# Side-chain replacements in a minibinder against a DUF309 protein

The target was a DUF309 domain-containing protein from Rhodobacterales: MPGQNARHPEGWFDDIKASVASDAAVQDTQAWSVGLKYLQAGYFWECHEVLEAVWLALPDPSPERDVTQAIIQLANARLKHRMGKPNAVLRLCDMVDALLKGHAGTMLGLDVQMIASWVHQTRVTISK

The starting minibinder was: MTSAERLRQFIRNNLSLLFESESEREAFEDSAVSLWREFEEENPNATTDDLHRFAMKLAMVNI

Computed backbone of the complex, before any changes:
């Protein structure tokens, strides 16, 4: 695992995570935007860590909580792919599909169909 | 409901697709409960959010 906090000021992750307590909508918080940037940049553990704060701040149950969990599990799937664990990747992709089932349109500023395409891209990497 | 019972319920309700069988999930639950009890001894004010976070991270390590 990459070194935690070695590349950031002390408390940096705590400050990012604390942004979910602001009056802003979750999709406008630093935690949400940084989490998505980590996913796109391939920092999957960091994506999980930051978006976990978003996930816990959302009502349980809610469509937004399902979508956030789906993105966390996609990051986990991509981490498992990097680790050479294809069965885990497939199980995590199935879980993402289950979390997205019944949801449509834009949630937290993100198109659900785009998330589904990211899952498909991850599945394809396993089959070559 | 005990924290152990809440942890097993969370795993069954939210993480069940991560396991290939009921037997595998139950083994994970047993391990998670054991580790959670150790965490709780060190963290007597642990919250439900702590429990959810614990289960999610442990599942990632174990799959």

Every structure and binding outcome here was predicted by computation, and none was measured.

## Leu17Met

Our first mutant put methionine in place of Leu17, which lay in the binder's first helix against target Met95. With Leu17Met, predicted binding held steady, and the starting design remained the incumbent, our best so far. Methionine reached target Asp94 and Ala98 as well as Met95, but apparently one greasy side chain served as well as the other.

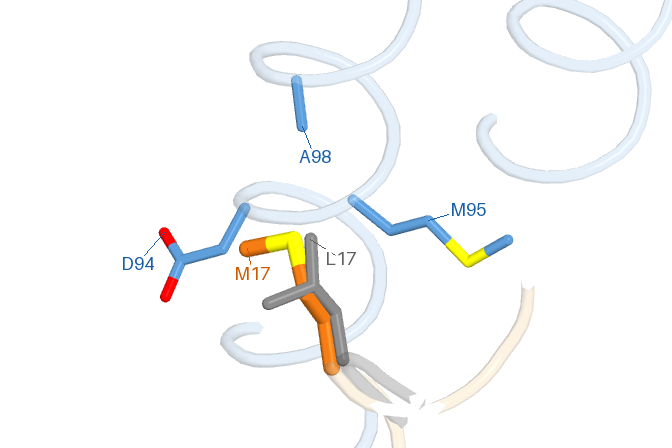
Leu17Met beside target Asp94, Met95 and Ala98, with the old side chain gray, the new one orange and target residues blue. Here and below, any dashes link polar atoms that lie close in one sampled model; the description keeps to bonds found in a majority of the models.

## Met56His

Over in the binder's third helix, Met56 rested on target Trp55 and Gln69. When introduced there, histidine impaired predicted binding and was dropped. The mutant could not be placed reliably on the target. A rigid, polar ring was probably a poor substitute for a flexible, nonpolar chain.

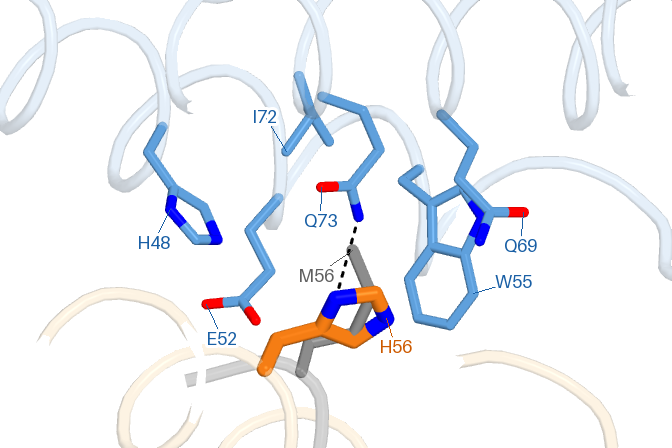
Met56His among target His48, Trp55, Gln69 and Ile72.

## Met56Ser and Ile63Asp

Serine next replaced the same Met56, while aspartate replaced the binder's terminal Ile63, a neighbor of target Leu92. Should this pair be adopted, the prediction ran, the target would be held more weakly, so the incumbent stayed. No dependable bound structure emerged. Both replacements removed hydrophobic surface, and either could have been responsible.

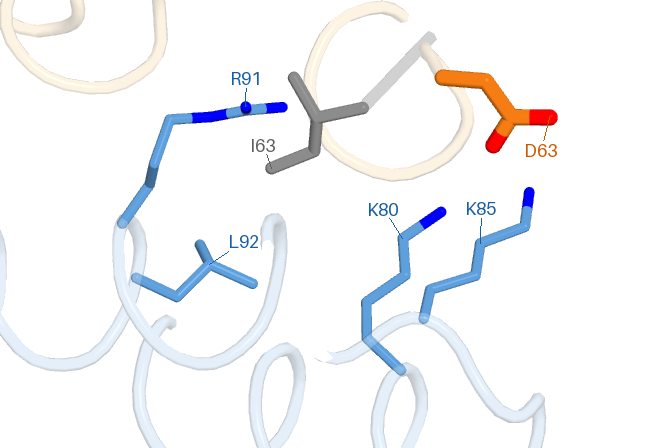
Ile63Asp, overlaid on the earlier design's pose, near target Lys80, Lys85, Arg91 and Leu92.

## Glu20Trp, Arg53Lys and Met60Asn

Here three binder residues changed together. Loop residue Glu20 had formed a salt bridge with target Arg91, and Arg53 another with target Glu52. Met60 had touched target Asn76, its backbone hydrogen-bonding to Lys80. Versus the incumbent, this mutant was predicted to be the weaker binder and was set aside. Its placement was uncertain, and the loss could not be assigned to any one replacement.

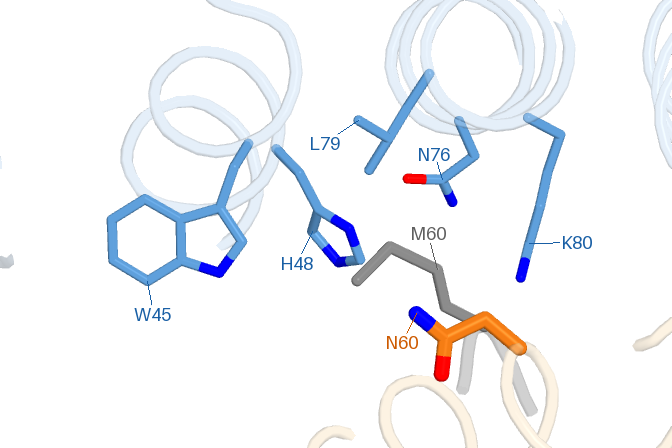
Met60Asn, overlaid on the earlier design's pose, near target Asn76, Leu79 and Lys80.

## Asn14Glu, Glu20Arg and Glu24Tyr

Before these replacements, binder Asn14 grazed target Gln69 and Met95, Glu20 paired with target Arg91, and Glu24, in the second helix, had no lasting partner. The computed binding outlook was likely neutral, and the incumbent stood. Yet Glu14 now sat near target Asp60 and Arg20 near target Arg91, like charge beside like. The original salt bridge therefore seemed dispensable.

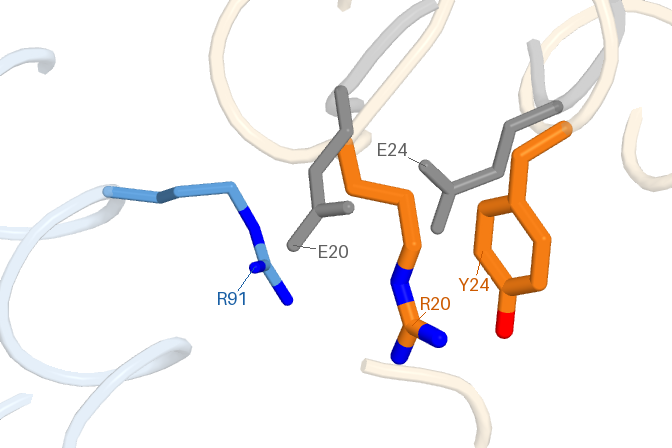
Glu20Arg and Glu24Tyr, shown with target Arg91.

## Leu17Gln and Asp49Ile

This mutant altered Leu17, which met target Met95, and Asp49, which leaned from the third helix onto target Leu56. With both replacements, predicted binding weakened, and neither was kept. The new contacts could not be trusted. A polar amide beside target Met95 was a plausible culprit, although the pairing left that open.

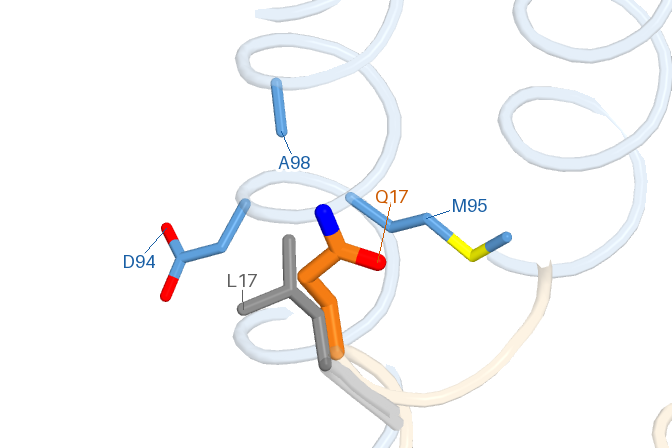
Leu17Gln near target Asp94, Met95 and Ala98.

## Ile63Tyr

Back at the binder's tail, tyrosine replaced Ile63, which had rested against target Leu92. Once introduced, it impaired modelled binding, so isoleucine stayed. The complex had no well-defined arrangement. Since the aspartate mutant had also fared worse, this spot perhaps preferred a compact aliphatic group.

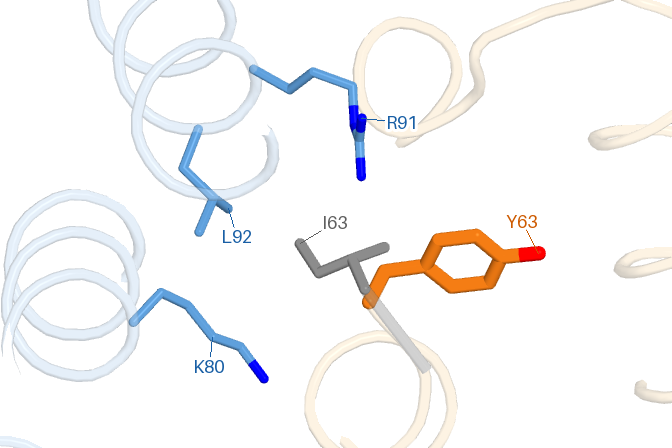
Ile63Tyr near target Lys80, Arg91 and Leu92.

## His52Gln and Met60Phe

Both replacements fell in the third helix, where His52 touched target Trp55 and Met60 met target Asn76 and Lys80. Were they adopted, the target was expected to be held more tightly, and this mutant became the incumbent.

Gln52 retained target Trp55 and added a hydrogen bond to target Arg65. Phe60 kept the backbone hydrogen bond and spread across target Asn76, Leu79 and Lys80. The polar link, the broad aromatic surface or both could have supplied the gain.

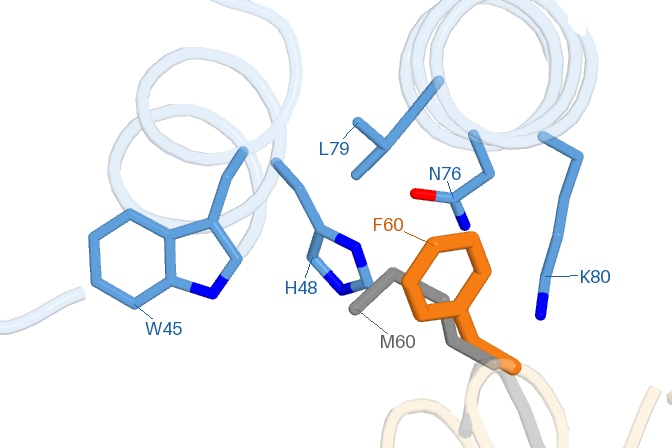
Met60Phe among target Trp45, His48, Asn76, Leu79 and Lys80.

## Asn14His

Histidine then replaced binder Asn14, which only brushed target Gln69 and Met95. Versus the incumbent, the mutant was predicted to bind about equally well, and it was not retained. Histidine skimmed the same residues, suggesting a position too peripheral to matter much.

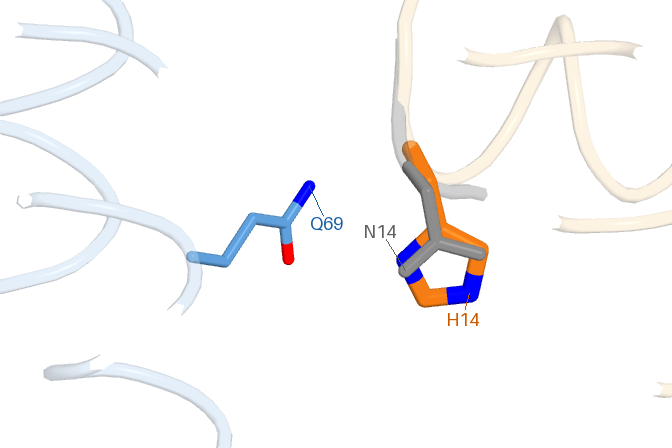
Asn14His beside target Gln69.

## Leu17Ile

In the incumbent, Leu17 now made only glancing contact with target Arg91, Asp94, Met95 and Ala98. For its replacement by isoleucine, the computed binding outlook was likely positive, and the mutant took over. Ile17 settled against target Asp94 and Met95. Branching closer to the backbone may have presented the same hydrophobic bulk in a better-fitting shape.

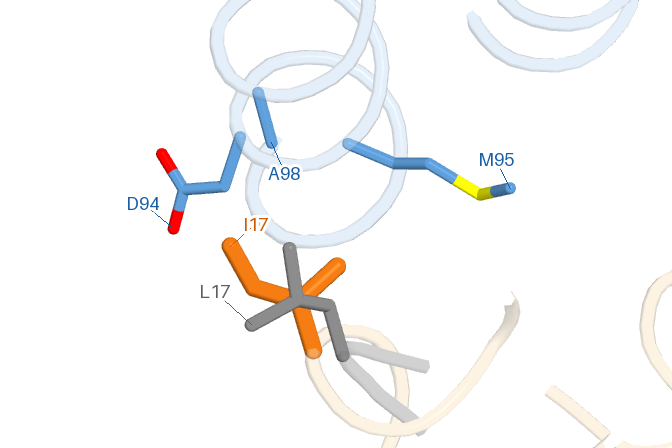
Leu17Ile beside target Asp94, Met95 and Ala98.

## Ile17Gln

That isoleucine, lying on target Asp94 and Met95, was next exchanged for glutamine. With Ile17Gln, predicted binding weakened sharply, and Ile17 stayed. No reliable bound arrangement was found. This time glutamine was the only change, which strengthened the inference that the patch around target Met95 needed a nonpolar partner here.

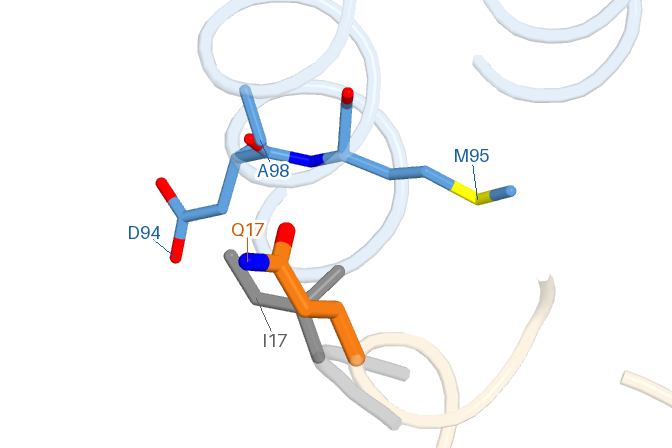
Ile17Gln beside target Asp94, Met95 and Ala98.

## Leu15Tyr

Nearby in the first helix, Leu15 also touched target Met95. When introduced at this position, tyrosine improved predicted binding and was carried forward.

Tyr15 preserved that contact and hydrogen-bonded to target Gln69, so it probably helped by combining a nonpolar ring with a polar tip. Elsewhere, binder Met56 gained target His48 and binder Ile63 gained target Arg91, while binder Phe10 left target Trp55.

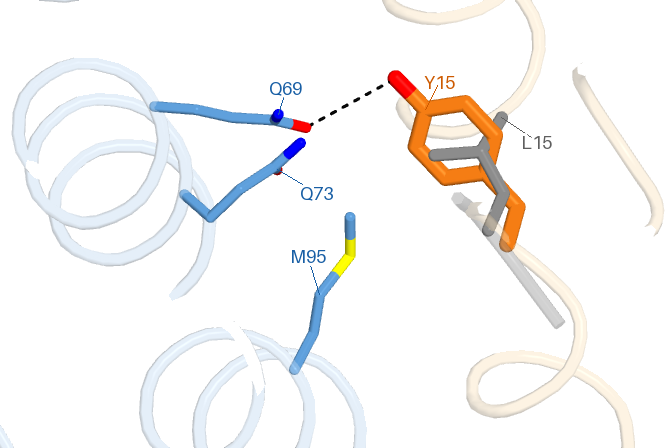
Leu15Tyr with target Gln69, Gln73 and Met95.

## Val61Ile

Isoleucine replaced Val61, a third-helix residue that scarcely reached target Lys80. Should it be adopted, the target was predicted to be held far more weakly, so the incumbent remained.

Ile61 met target Trp45, and binder Phe60 gained target His48. However, binder Arg53 lost its salt bridge to target Glu52, Phe60 its packing against target Lys80, and Ile63 its contact with target Ala88. The extra bulk may have shifted the helix, though the contacts did not clearly explain so large a drop.

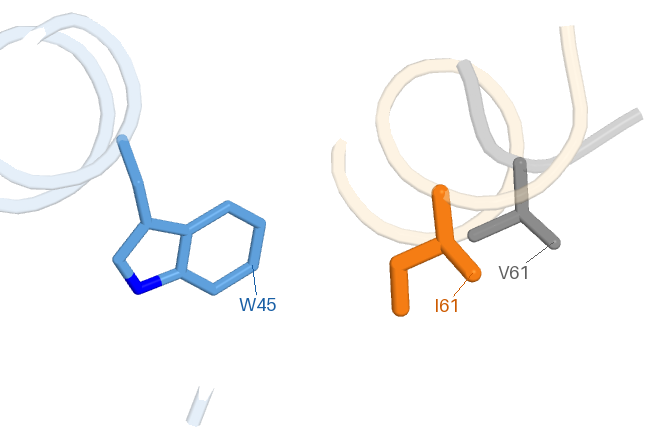
Val61Ile beside target Trp45.

## Phe10Tyr, Ala59Val and Val61Ile

This mutant combined Val61Ile, near target Lys80, with replacements at binder Phe10 and Ala59, neither then in steady contact with the target. Versus the incumbent, it was predicted to be the stronger binder, and all three were kept.

Tyr10 grazed target Trp55, Val59 brushed target Gln73, Asn76 and Lys80, and Ile61 again met target Trp45. Binder Phe60 gained target Phe44, His48 and Ile72. The packing losses at target Lys80 and Ala88 recurred, and binder Leu18 lost its backbone hydrogen bond to target Arg91, but binder Arg53 kept its salt bridge. One or both companions may have let the helix accommodate Ile61.

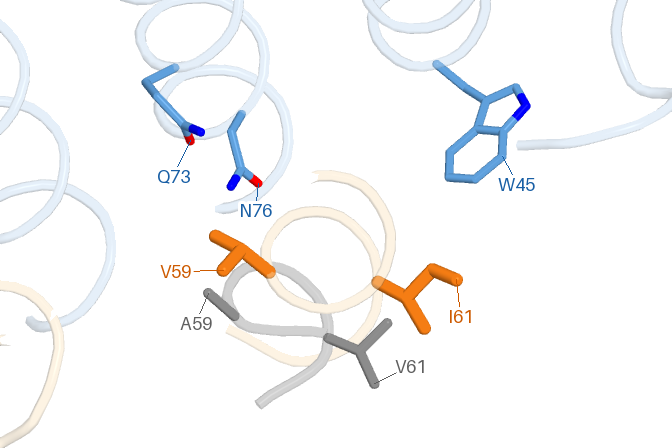
Ala59Val and Val61Ile with target Trp45, Gln73 and Asn76.

## Ile17Asn and Phe60Met

Before this pair, Ile17 lay on target Asp94 and Met95, and Phe60 nestled among target Phe44, Trp45, His48, Ile72, Ala75, Asn76 and Leu79. The computed binding outlook was strongly negative, and the incumbent stood.

Asn17 retained only target Met95, while Met60 gave up target Phe44, Ile72 and Ala75. Thinner hydrophobic coverage was the likely cause, though the two sites' shares could not be separated.

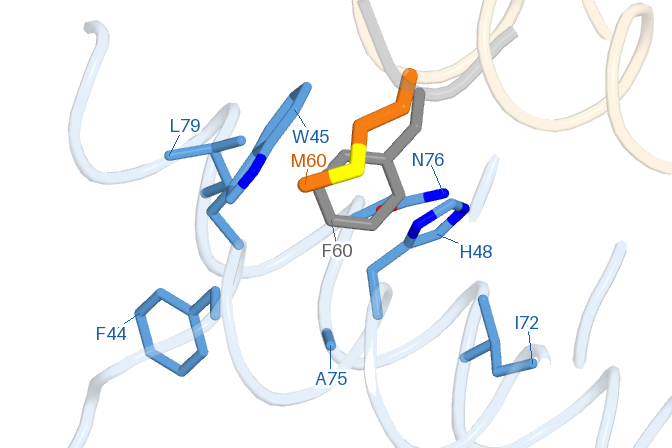
Phe60Met among target Phe44, Trp45, His48, Ile72, Ala75, Asn76 and Leu79.

## Leu18Tyr and Arg53Ile

These replacements took out Leu18, which rested on target Arg91, Leu92 and Met95, and Arg53, which touched target Leu56 and paired with target Glu52. With both, predicted binding weakened greatly, and neither was retained. The mutant's position on the target was unresolved. Tyrosine may have crowded its site, and isoleucine could not form a salt bridge, but neither was tested alone.

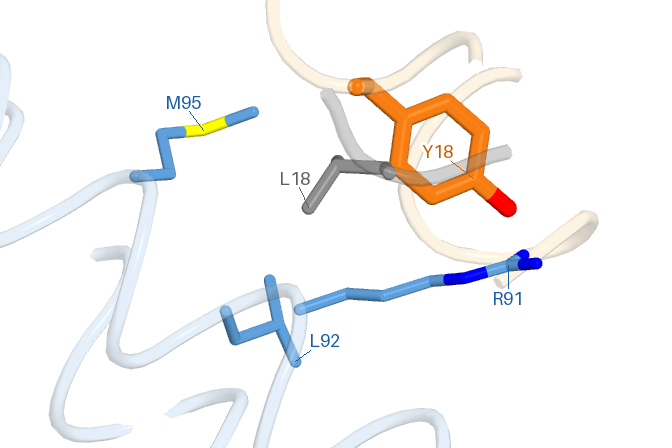
Leu18Tyr near target Arg91, Leu92 and Met95.

## Tyr15Leu and Glu20Trp

Tyr15, the partner of target Gln69 and Met95, reverted to leucine, while Glu20, lying against target Arg91, became tryptophan. Introduced together, they impaired predicted binding and were dropped.

Leu15 kept target Met95 but lacked the hydrogen bond, and Trp20 touched target Asn87 and Arg91. Binder Met56 lost target His48, and Phe60 lost target Phe44 and Trp45. New salt bridges, from binder Glu24 to target Arg91 and binder Asp49 to target Arg65, apparently could not compensate.

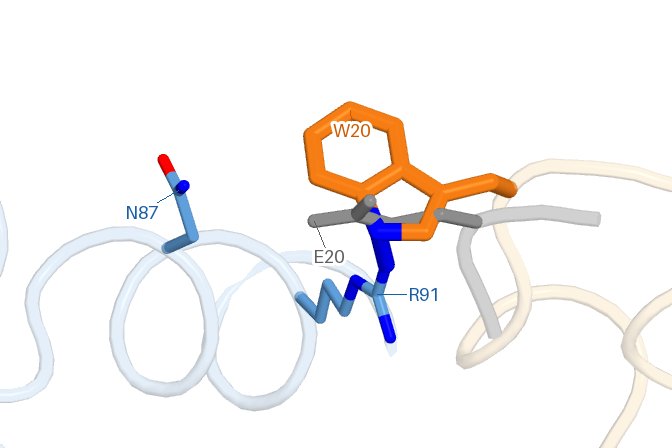
Glu20Trp beside target Asn87 and Arg91.

## Glu20Asp, Met56Leu and Phe60Val

Going into this mutant, Glu20 touched target Arg91, Met56 spanned target His48, Trp55, Gln69 and Ile72, and Phe60 filled its broad site. Were the three replacements adopted, the target was expected to be held more weakly, so the incumbent stayed.

Asp20 formed a salt bridge with target Arg91, but Leu56 missed target Gln69, and Val60's side chain reached only target Trp45, His48 and Asn76. Binder Ile61 also left target Trp45. Again, lost packing seemed to outweigh added charge pairs.

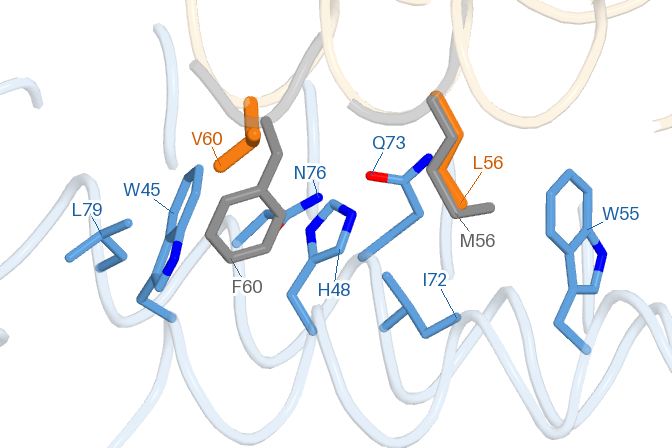
Phe60Val and Met56Leu among target Trp45, His48, Trp55, Ile72, Asn76 and Leu79.

## The resulting design

The best design carried Phe10Tyr, Leu15Tyr, Leu17Ile, His52Gln, Ala59Val, Met60Phe and Val61Ile. It was predicted to bind far better than the start, through a confidently modelled interface.

Its sequence was: MTSAERLRQYIRNNYSILFESESEREAFEDSAVSLWREFEEENPNATTDDLQRFAMKLVFINI

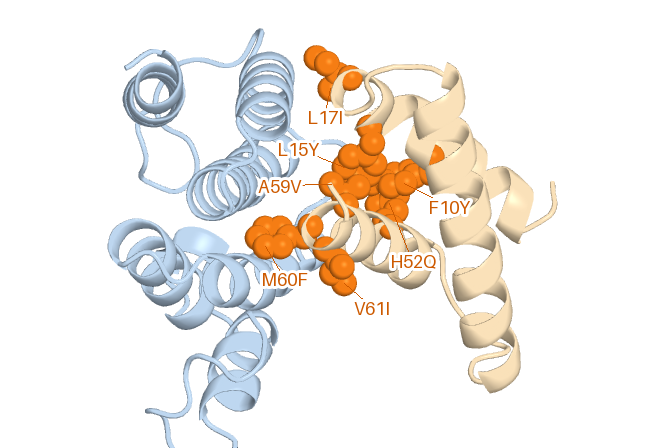
The final complex, with the target pale blue, the binder pale orange and side chains differing from the start as orange spheres.

So what did this target want? On the binder's third helix, the predictions favored phenylalanine at 60, in the site lined by target Phe44, Trp45, Ile72 and Leu79, and flexible methionine at 56 against target Trp55. Around them, binder Gln52 hydrogen-bonded to target Asp60 and Arg65, while binder Arg53 and Lys57 met the negative patch of target Glu49 and Glu52. On the first helix, they favored nonpolar coverage of target Met95, with isoleucine at 17, leucine at 18 and a tyrosine at 15 that also reached target Gln69.

The predictions argued against polar residues at binder positions 17 and 56 and against tyrosine at 63. Smaller residues at 60 also fared poorly, though always alongside other changes. Isoleucine at 61 was favored only in the company of Tyr10 and Val59. Positions 14, 20 and 24 looked more tolerant, and extra salt bridges appeared to be a poor trade for close packing at 56 and 60.